Mutating a minibinder against a Rieske domain protein

The target is a Rieske domain-containing protein from Hyphomicrobiaceae.

Target sequence: MGLDDNETAENWTVVATVPDVPINGLQEVHFGRHVILLVNFENEIRAFQGLCPHQLARLGEGMLVDDMIQCPRHLARFSLADGSCSGGWQLAPLRRYEVQIEDGNILLKDPLVALE

Starting binder sequence: QRAFYFDARFSRQISALLRAAASGGSEASRQFYRYVRRLQKQNSQQVTQFVRAYENGKLTDEEFQQLMRASQRQFYRRFYSALRLYRRRKRRQ

Predicted complex (target, then binder):
């Protein structure tokens, strides 16, 4: 019964390369029906829900402001630490996803599982 | 291939109105601010549910678009109704 030991693989799919995501920048990628935002903050790649929970503005068209993602439409901000919406806004937090880096490639788990 | 895109132009107008209401200091301003924050939370939760259903294959593209348009229309209808009431109250104060 050893067949699963060598054939069991975590399904990780390459979605971008590290150079695709500018330092202190944002990059939208698509993974199935998910819109994903890759963030390069201080040379660390993180992955978030890429659609703002208010009216689905594309967060990849926004910017980083310090350690927060700022939506381009109504300027809500979301923490890189936990995805929570800051200030007086009452928006749902952004989902976060685990990232792996292999040989300069950015990989997401397939199927996606939100961190919690 | 891009996900569904909704023009959020009205969101900038709402943000400006909320900032003005938050700094106003009157009871009418505070009531309006709290109510609109509640609307935003409810709408955000509903939108999140629709996105999750779509991502999980439970909705067709058309169904998702229809639900999102309906959600947007309901939010703005309620928002502008509340805004009209707030403006009338401000004039009397």
């Amino acid at each position: 019964m050893g067949l699963d030991d060598n054939e069991t693989a975590e399904n990780w799919t390459v979605v971008a390369t590290v150079p695709d995501v500018p330092i202190n920048g944002l990059q939208e990628v698509h993974f199935g029906r998910h819109v994903i935002l890759l963030v390069n903050f201080e040379n660390e790649i993180r992955a978030f829900q890429g659609l703002c929970p208010h009216q689905l503005a594309r967060l990849g068209e926004g910017m980083l402001v310090d350690d927060m993602i700022q939506c381009p439409r109504h300027l809500a901000r979301f923490s890189l630490a936990d995805g929570s919406c800051s200030g007086g806004w009452q928006l749902a937090p952004l989902r976060r996803y685990e990232v792996q880096i292999e040989d300069g490639n950015i990989l997401l788990k397939d199927p996606l599982v939100a961190l919690e | 291939q891009r996900a569904f895109y909704f023009d959020a132009r009205f969101s900038r107008q709402i943000s400006a109105l909320l900032r003005a209401a938050a700094s106003g200091g009157s009871e009418a301003s505070r009531q309006f601010y709290r109510y609109v924050r509640r609307l935003q939370k409810q709408n955000s939760q509903q939108v999140t549910q629709f996105v999750r259903a779509y991502e999980n294959g439970k909705l067709t593209d058309e169904e998702f678009q229809q639900l999102m348009r309906a959600s947007q229309r309901q939010f703005y209808r309620r928002f502008y109704s509340a805004l009209r009431l707030y403006r009338r109250r401000k004039r009397r104060q």

Every structure and binding effect described here is a computer prediction, not a measurement.

The first trial, Q1Y+Y5W+M68L, probably leaves the binder holding the target about as tightly as before. Both new aromatic rings settle against the target's Leu51, and binder Leu68 rests on target Leu56 as the methionine did. Against these additions, the binder's Asn43 and Gln72 give up contacts with target Gln55, so gains and losses may cancel. The starting design remains the template, the best design so far and the basis for the next trial.

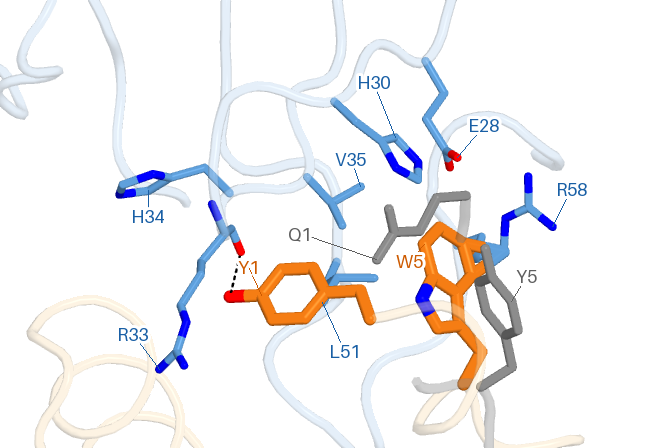
Y5W and Q1Y near target His30, Leu51 and Arg58, with old side chains gray, new ones orange and target residues blue. Throughout, dashed lines are the polar contacts of just the one model drawn; the discussion ignores those that don't recur across predictions.

Carrying S11D+Q40M, the binder is probably a much stronger binder than the template. In helix 2, Gln40 lay against target Trp89 alone, whereas Met40 also reaches target His54 and Leu91. A flexible, nonpolar side chain plausibly suits this cluster better than an amide that needs hydrogen-bond partners. Binder Asp11, in helix 1, only grazes target Arg73, but offers it an opposite charge. Either mutation could be responsible, and both enter the template.

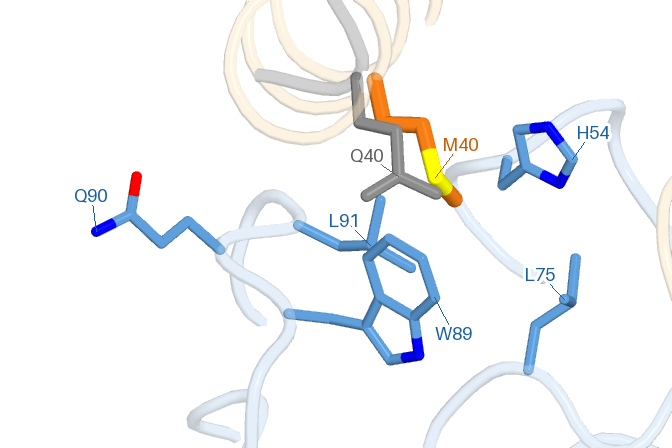
Q40M beside target His54, Trp89 and Leu91.

For Y54W+Q72M+Y76F, the predicted effect on complex formation is negligible. Binder residue 54 keeps its backbone hydrogen bond to target Arg33 and lies against it with either ring. Binder Met72 still touches target Gln55 but cannot keep the glutamine's hydrogen bond, and Phe76 hardly reaches the target. The template is unchanged.

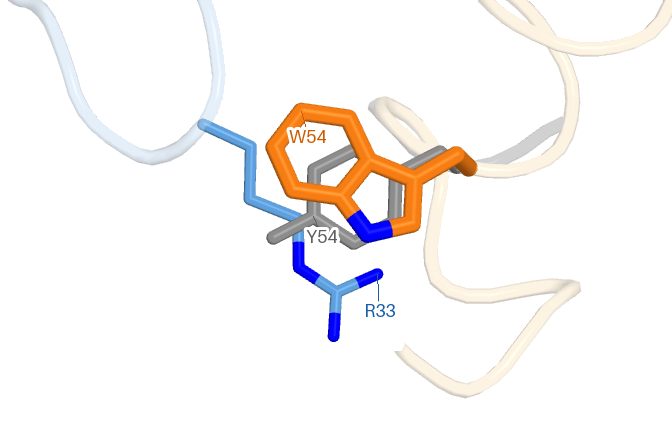
Y54W beside target Arg33.

Binding after Y33R+E55K+L59F is predicted to deteriorate sharply, and no reliable complex emerges. In the template, binder Tyr33 hydrogen-bonds to the backbone of target Gly88, and the backbone of binder Leu59 to target Arg33. Binder Glu55 lies against target His34 and forms a salt bridge with target Arg95. Lysine would turn that attraction into repulsion, a plausible cause, although the other mutations may contribute.

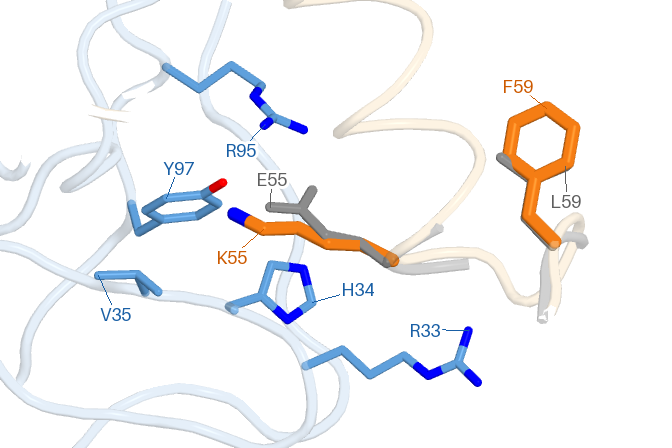
E55K and L59F laid onto the template's pose, near target Arg33, His34 and Arg95.

With F4D+Y76M, the binder is expected to bind much like the template, which stays in place. Asp4 abandons the contact that Phe4 made with target Leu56, but the binder's neighboring Tyr5 moves onto that leucine, perhaps compensating. Binder residue 76 makes no lasting contact as either tyrosine or methionine.

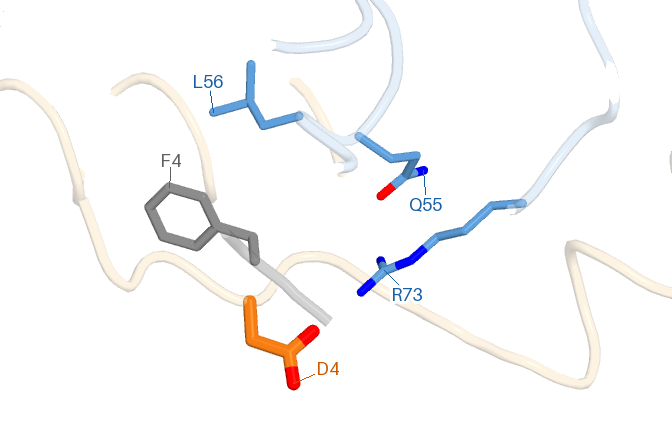
F4D near target Gln55, Leu56 and Arg73.

F10L+R37F probably leaves the binder far weaker, without a dependable binding pose. Binder Phe10 had rested on target His54, while binder Arg37 lay along target Trp89 and Gln90 and hydrogen-bonded to the Gly88 backbone. A phenyl ring cannot donate that bond, and leucine lacks the flat face of Phe10. The trial does not separate these possible costs.

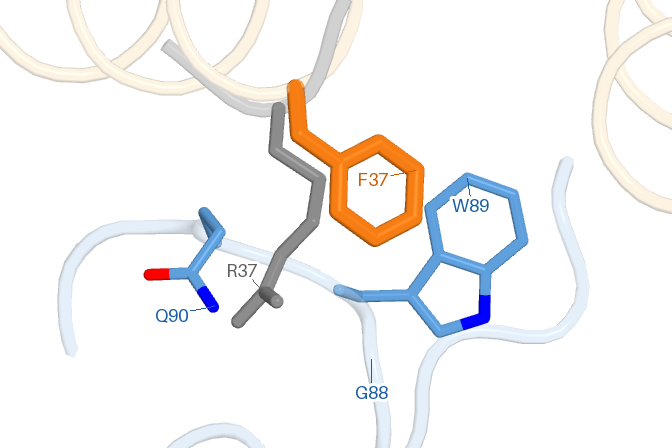
R37F beside target Gly88, Trp89 and Gln90.

Carrying L18K+E55R+L59R, the binder is probably much weaker than the template, and again cannot be placed with confidence. Lysine replaces a leucine that sat against target Trp89. The new arginines fall where binder Glu55 paired with target Arg95 and binder Leu59 met target Arg33. Adding positive charge opposite an already positive surface is a likely liability.

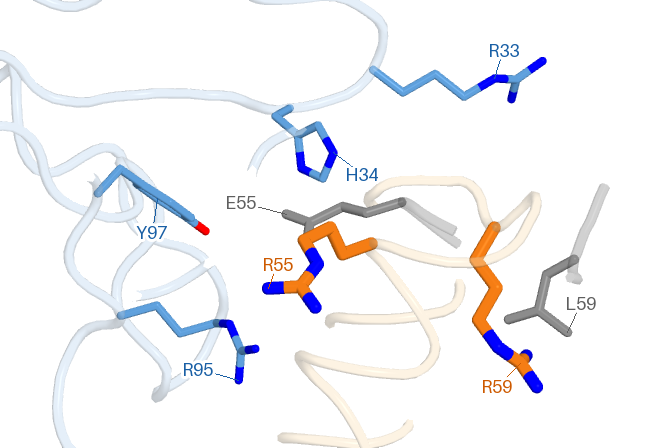
E55R and L59R near target Arg33, His34 and Arg95.

The computed consequence of D11Q+M40A+E55D is a large loss, with no credible complex. Alanine is too small to span target His54, Trp89 and Leu91 as binder Met40 does, and Gln11 removes the negative charge near target Arg73. Binder Asp55 keeps its charge but has less reach toward target Arg95. With so much altered, this does not show that aspartate alone would be harmful.

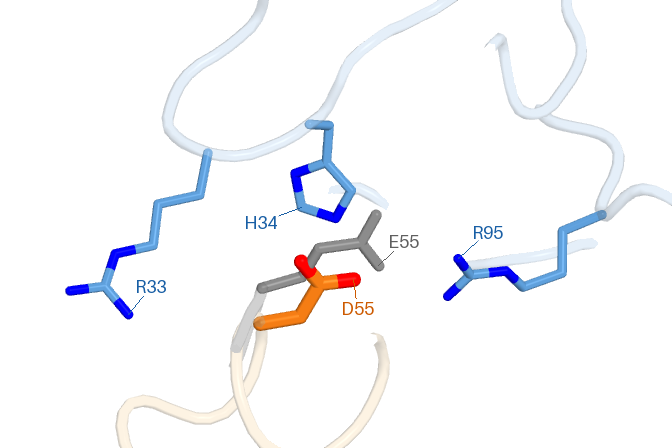
E55D laid onto the template's pose, near target Arg33, His34 and Arg95.

Binding after L18I+K41R is predicted to weaken. Binder Ile18 still touches target Trp89, and Arg41 even adds a hydrogen bond to target Gln90. Elsewhere, however, binder Ile14 slips off Trp89, and binder Gln1 leaves target Arg33 and Val35. The local contacts do not explain the decline, but they show that an extra hydrogen bond is no guarantee of improvement.

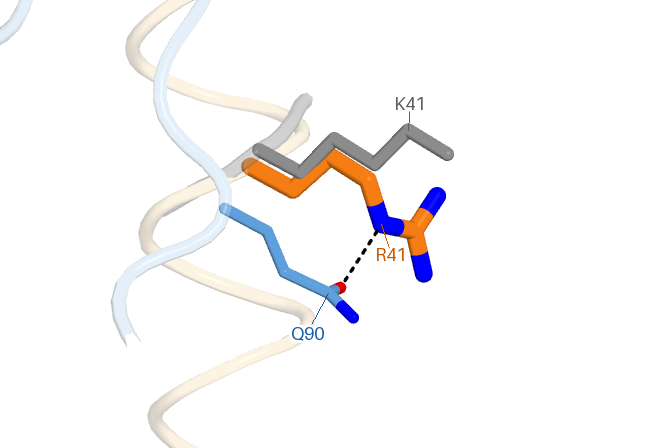
K41R beside target Gln90.

With Q1W+Y33F+R52I, the binder is expected to bind more tightly. Trp1 trades the glutamine's hydrogen bonds for broad contact with target His30, Val35 and Leu51. Binder Phe33 gives up the tyrosine's bond to target Gly88 and lies against target Trp89. Binder Ile52 keeps touching target Arg95 without the repelling charge of arginine. Better nonpolar packing and relief of repulsion may both help, and all three mutations join the template.

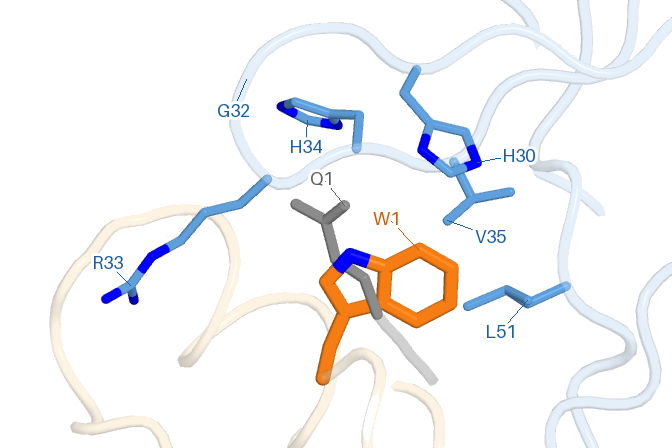
Q1W among target His30, Val35 and Leu51.

R37H+S44P+V47S probably leaves the binder holding the target far less tightly, and its position becomes uncertain. All three sites lie in helix 2. Ser44 fitted against target Pro53 and Leu91 and hydrogen-bonded to the Ala92 backbone, and proline here may distort the helix. Serine is a small, polar substitute for Val47 against target Pro53 and Leu56, while His37 may not reach target Gly88.

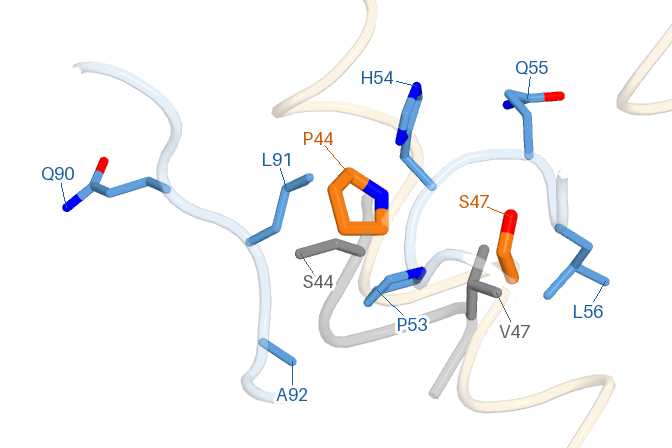
S44P and V47S near target Pro53, Leu56, Leu91 and Ala92.

Carrying R37Q+N43S+I52A, the binder is probably weaker than the template. Binder Gln37 preserves the hydrogen bond to target Gly88 and the contact with Trp89, though not that with Gln90. The other mutations shorten side chains: Ser43 loses the asparagine's hydrogen bond and snug fit to target His54, and Ala52 no longer reaches target Arg95. These withdrawals may account for the loss.

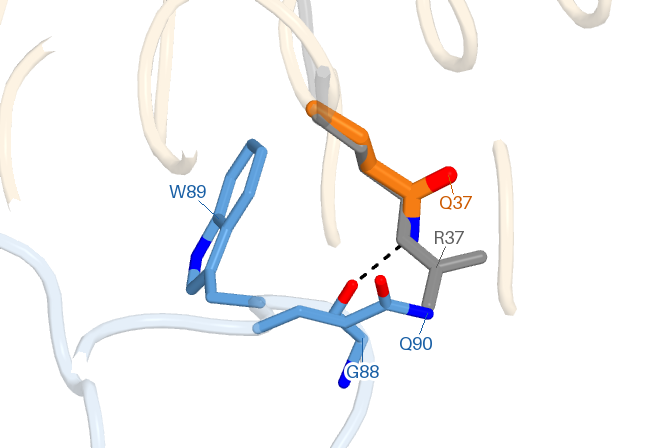
R37Q beside target Gly88, Trp89 and Gln90.

For F4H+D11S+E55L, the predicted result is a large loss, and the binder shifts on the target. His4 moves from target Leu56 to Pro72, and Ser11 ends up at target Glu61 and Gly62. Leu55 has no salt bridge to target Arg95, and the binder's Phe33 and Arg37 leave target Trp89. The two acidic side chains may have helped to set the original orientation.

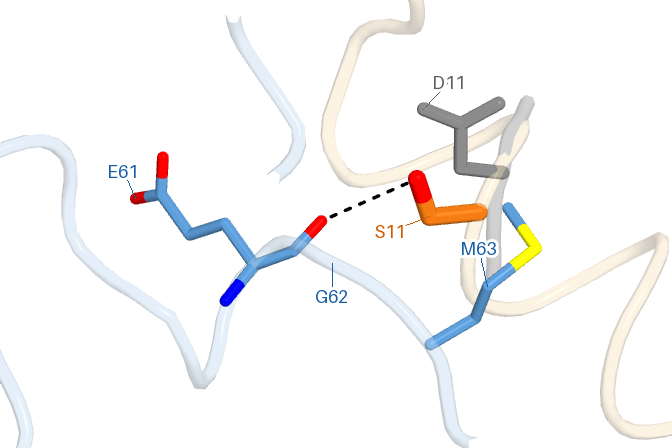
D11S near target Glu61, Gly62 and Met63, with the old binder laid onto the new pose.

Binding after W1L+K41R+V47K is predicted to deteriorate greatly. Leu1 merely brushes target Val35, where tryptophan also covered His30 and Leu51. Binder Arg41 hydrogen-bonds to target Gln90 but does not pack against it. Binder Lys47 finds the backbone of target His54, leaving the valine's place on Pro53 and Leu56, and binder Met40 loses target Leu91. The new polar bonds apparently cannot repay the lost nonpolar contact.

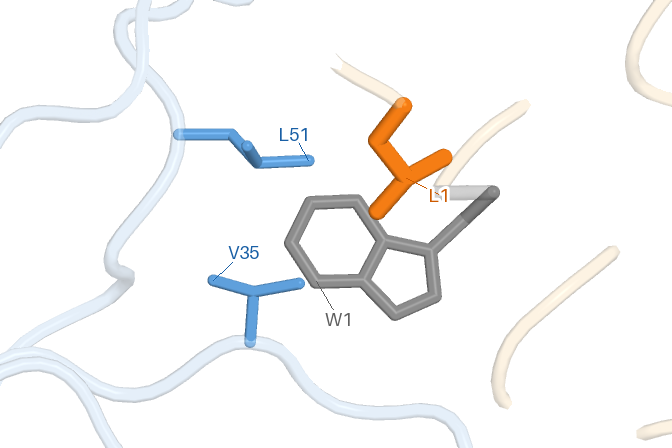
W1L near target Val35 and Leu51, with the old binder laid onto the new pose.

With I14L+R37Q+V51L, the binder is expected to bind more tightly, and this becomes the template. Ile14 had no lasting contact, but Leu14, branched farther from the backbone, reaches target His74 and Trp89. Binder residue 51 moves from target Leu56 to target Gln49 and Leu51. Gln37 again keeps the bond to target Gly88. Because R37Q also appeared in a weaker variant, the leucines are the likelier source of the gain, though neither is tested alone.

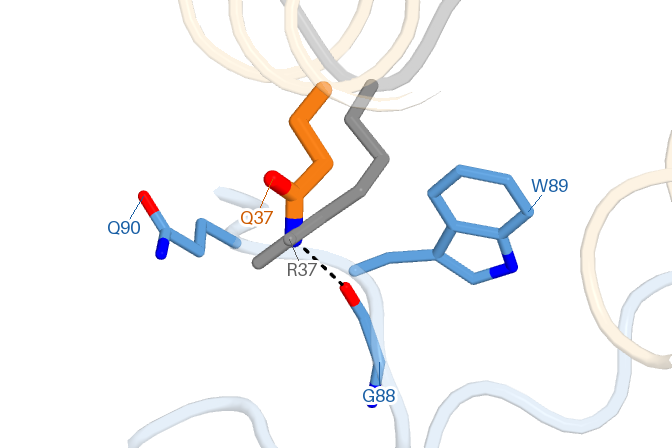
R37Q with target Gly88, Trp89 and Gln90.

F6P+Y54W probably leaves binding about as tight as the template's, and is not kept. Binder Pro6 largely withdraws from target Gln55 and Arg73, but binder Tyr5 picks up target Ala57 and Arg73, suggesting an adaptable loop. Trp54 once more reproduces the tyrosine's contacts with target Arg33.

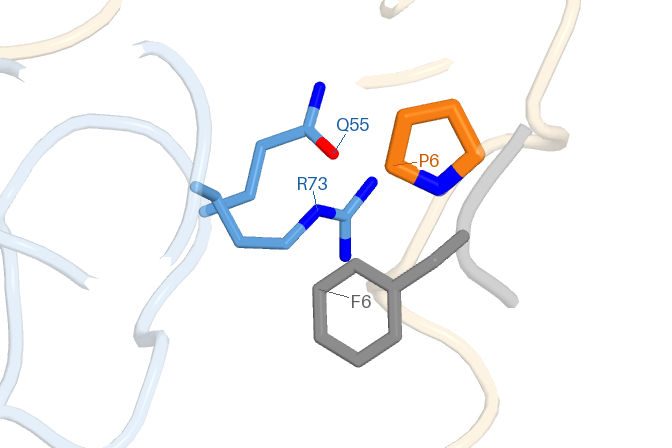
F6P near target Gln55 and Arg73.

Carrying M40W+V47Y+L59Q, the binder is probably far weaker than the template. Trp40 retains the methionine's partners, adds target His74 and hydrogen-bonds to target His54. Yet Tyr47 leaves target Pro53 and Leu56 for His54 and Gln55, and the binder's Phe10 and Val36 lose target His54 and Trp89, respectively. Gln59 keeps the backbone bond to target Arg33. The bulky rings may crowd the interface and displace their neighbors.

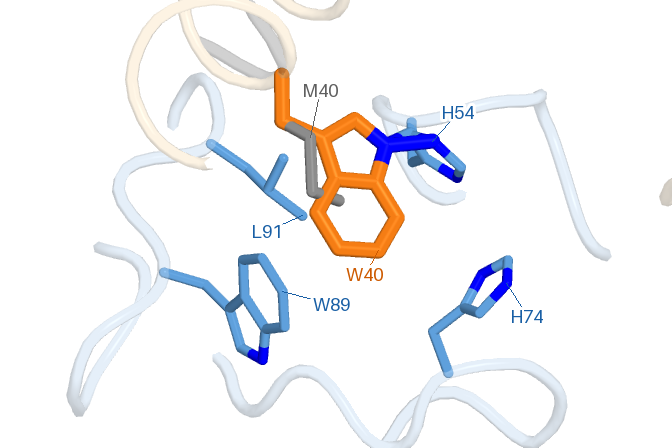
M40W among target His54, His74, Trp89 and Leu91.

The computed consequence of F32E+R38A is no real difference, and the template stands. Although both positions belong to helix 2, neither makes sustained contact with the target before or after mutation, which probably explains why such large chemical changes are tolerated.

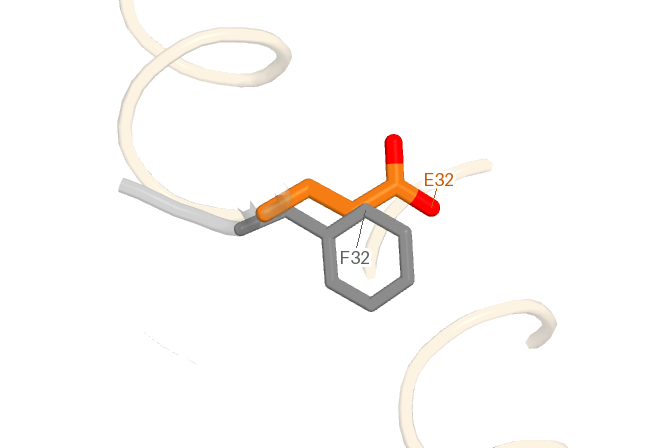
F32E, with no target residue close enough to be drawn.

Binding after R2L+K41Y+D61G is predicted to remain comparable, so these mutations are not adopted. Binder Tyr41 lies against target Leu91 as well as Gln90, while binder Phe10 loses target His74. Binder residues 2 and 61 at most skim the target in either form.

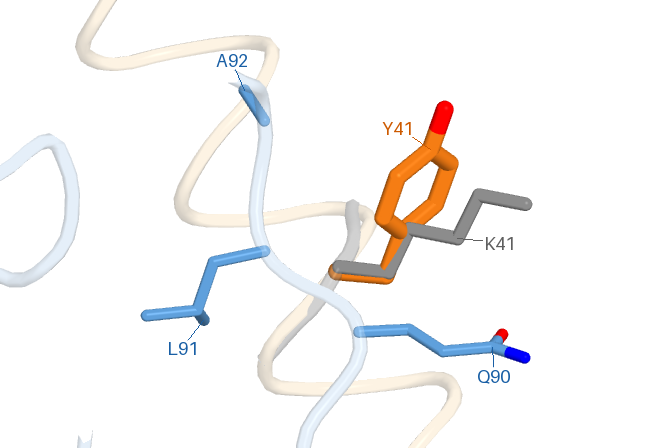
K41Y beside target Gln90, Leu91 and Ala92.

The best design overall carries Q1W+S11D+I14L+Y33F+R37Q+Q40M+V51L+R52I. It is predicted to bind far more strongly than the starting design, with a confidently modelled interface.

Final binder sequence: WRAFYFDARFDRQLSALLRAAASGGSEASRQFFRYVQRLMKQNSQQVTQFLIAYENGKLTDEEFQQLMRASQRQFYRRFYSALRLYRRRKRRQ

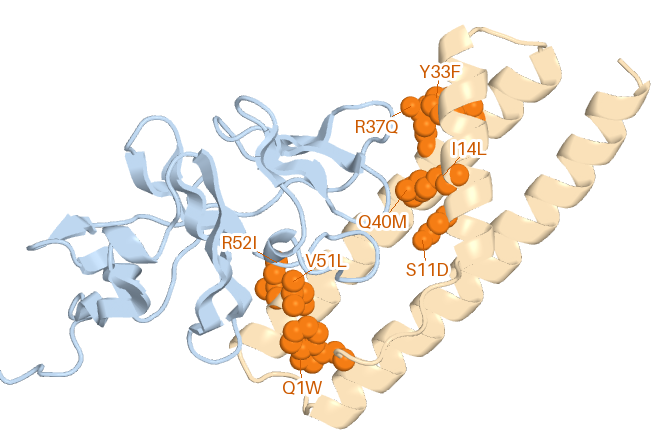
The final complex, with the target pale blue, the binder pale orange and side chains that differ from the start as orange spheres.

The predictions favor a binder that surrounds target Trp89 with well-fitted nonpolar side chains: Leu14, Leu18, Phe33, Val36 and Met40, the last also spanning target His54 and Leu91. Along the same helix, they favor a Gln or Arg at 37 to hydrogen-bond to target Gly88, a small Ser44 against target Ala92, and a compact Val47 on target Pro53 and Leu56. Binder Phe10 covers target His54 and His74, while binder Trp1 and Leu51 meet the target's Leu51.

Around this core, the predictions favor acidic partners for the target's arginines. In the final model, binder Asp11 forms a salt bridge with target Arg73 and a hydrogen bond with His74, and binder Glu55 pairs with target Arg95, beside an uncharged Ile52. The backbone at binder positions 54 and 59 holds target Arg33.

The changes to avoid, all inferred from combined mutations, are positive charge facing target Arg33 and Arg95, removal of either acidic partner, proline at binder position 44, and much smaller, bulkier or charged residues at 40 and 47. Binder positions 2, 32, 38, 61 and 76 appear more forgiving.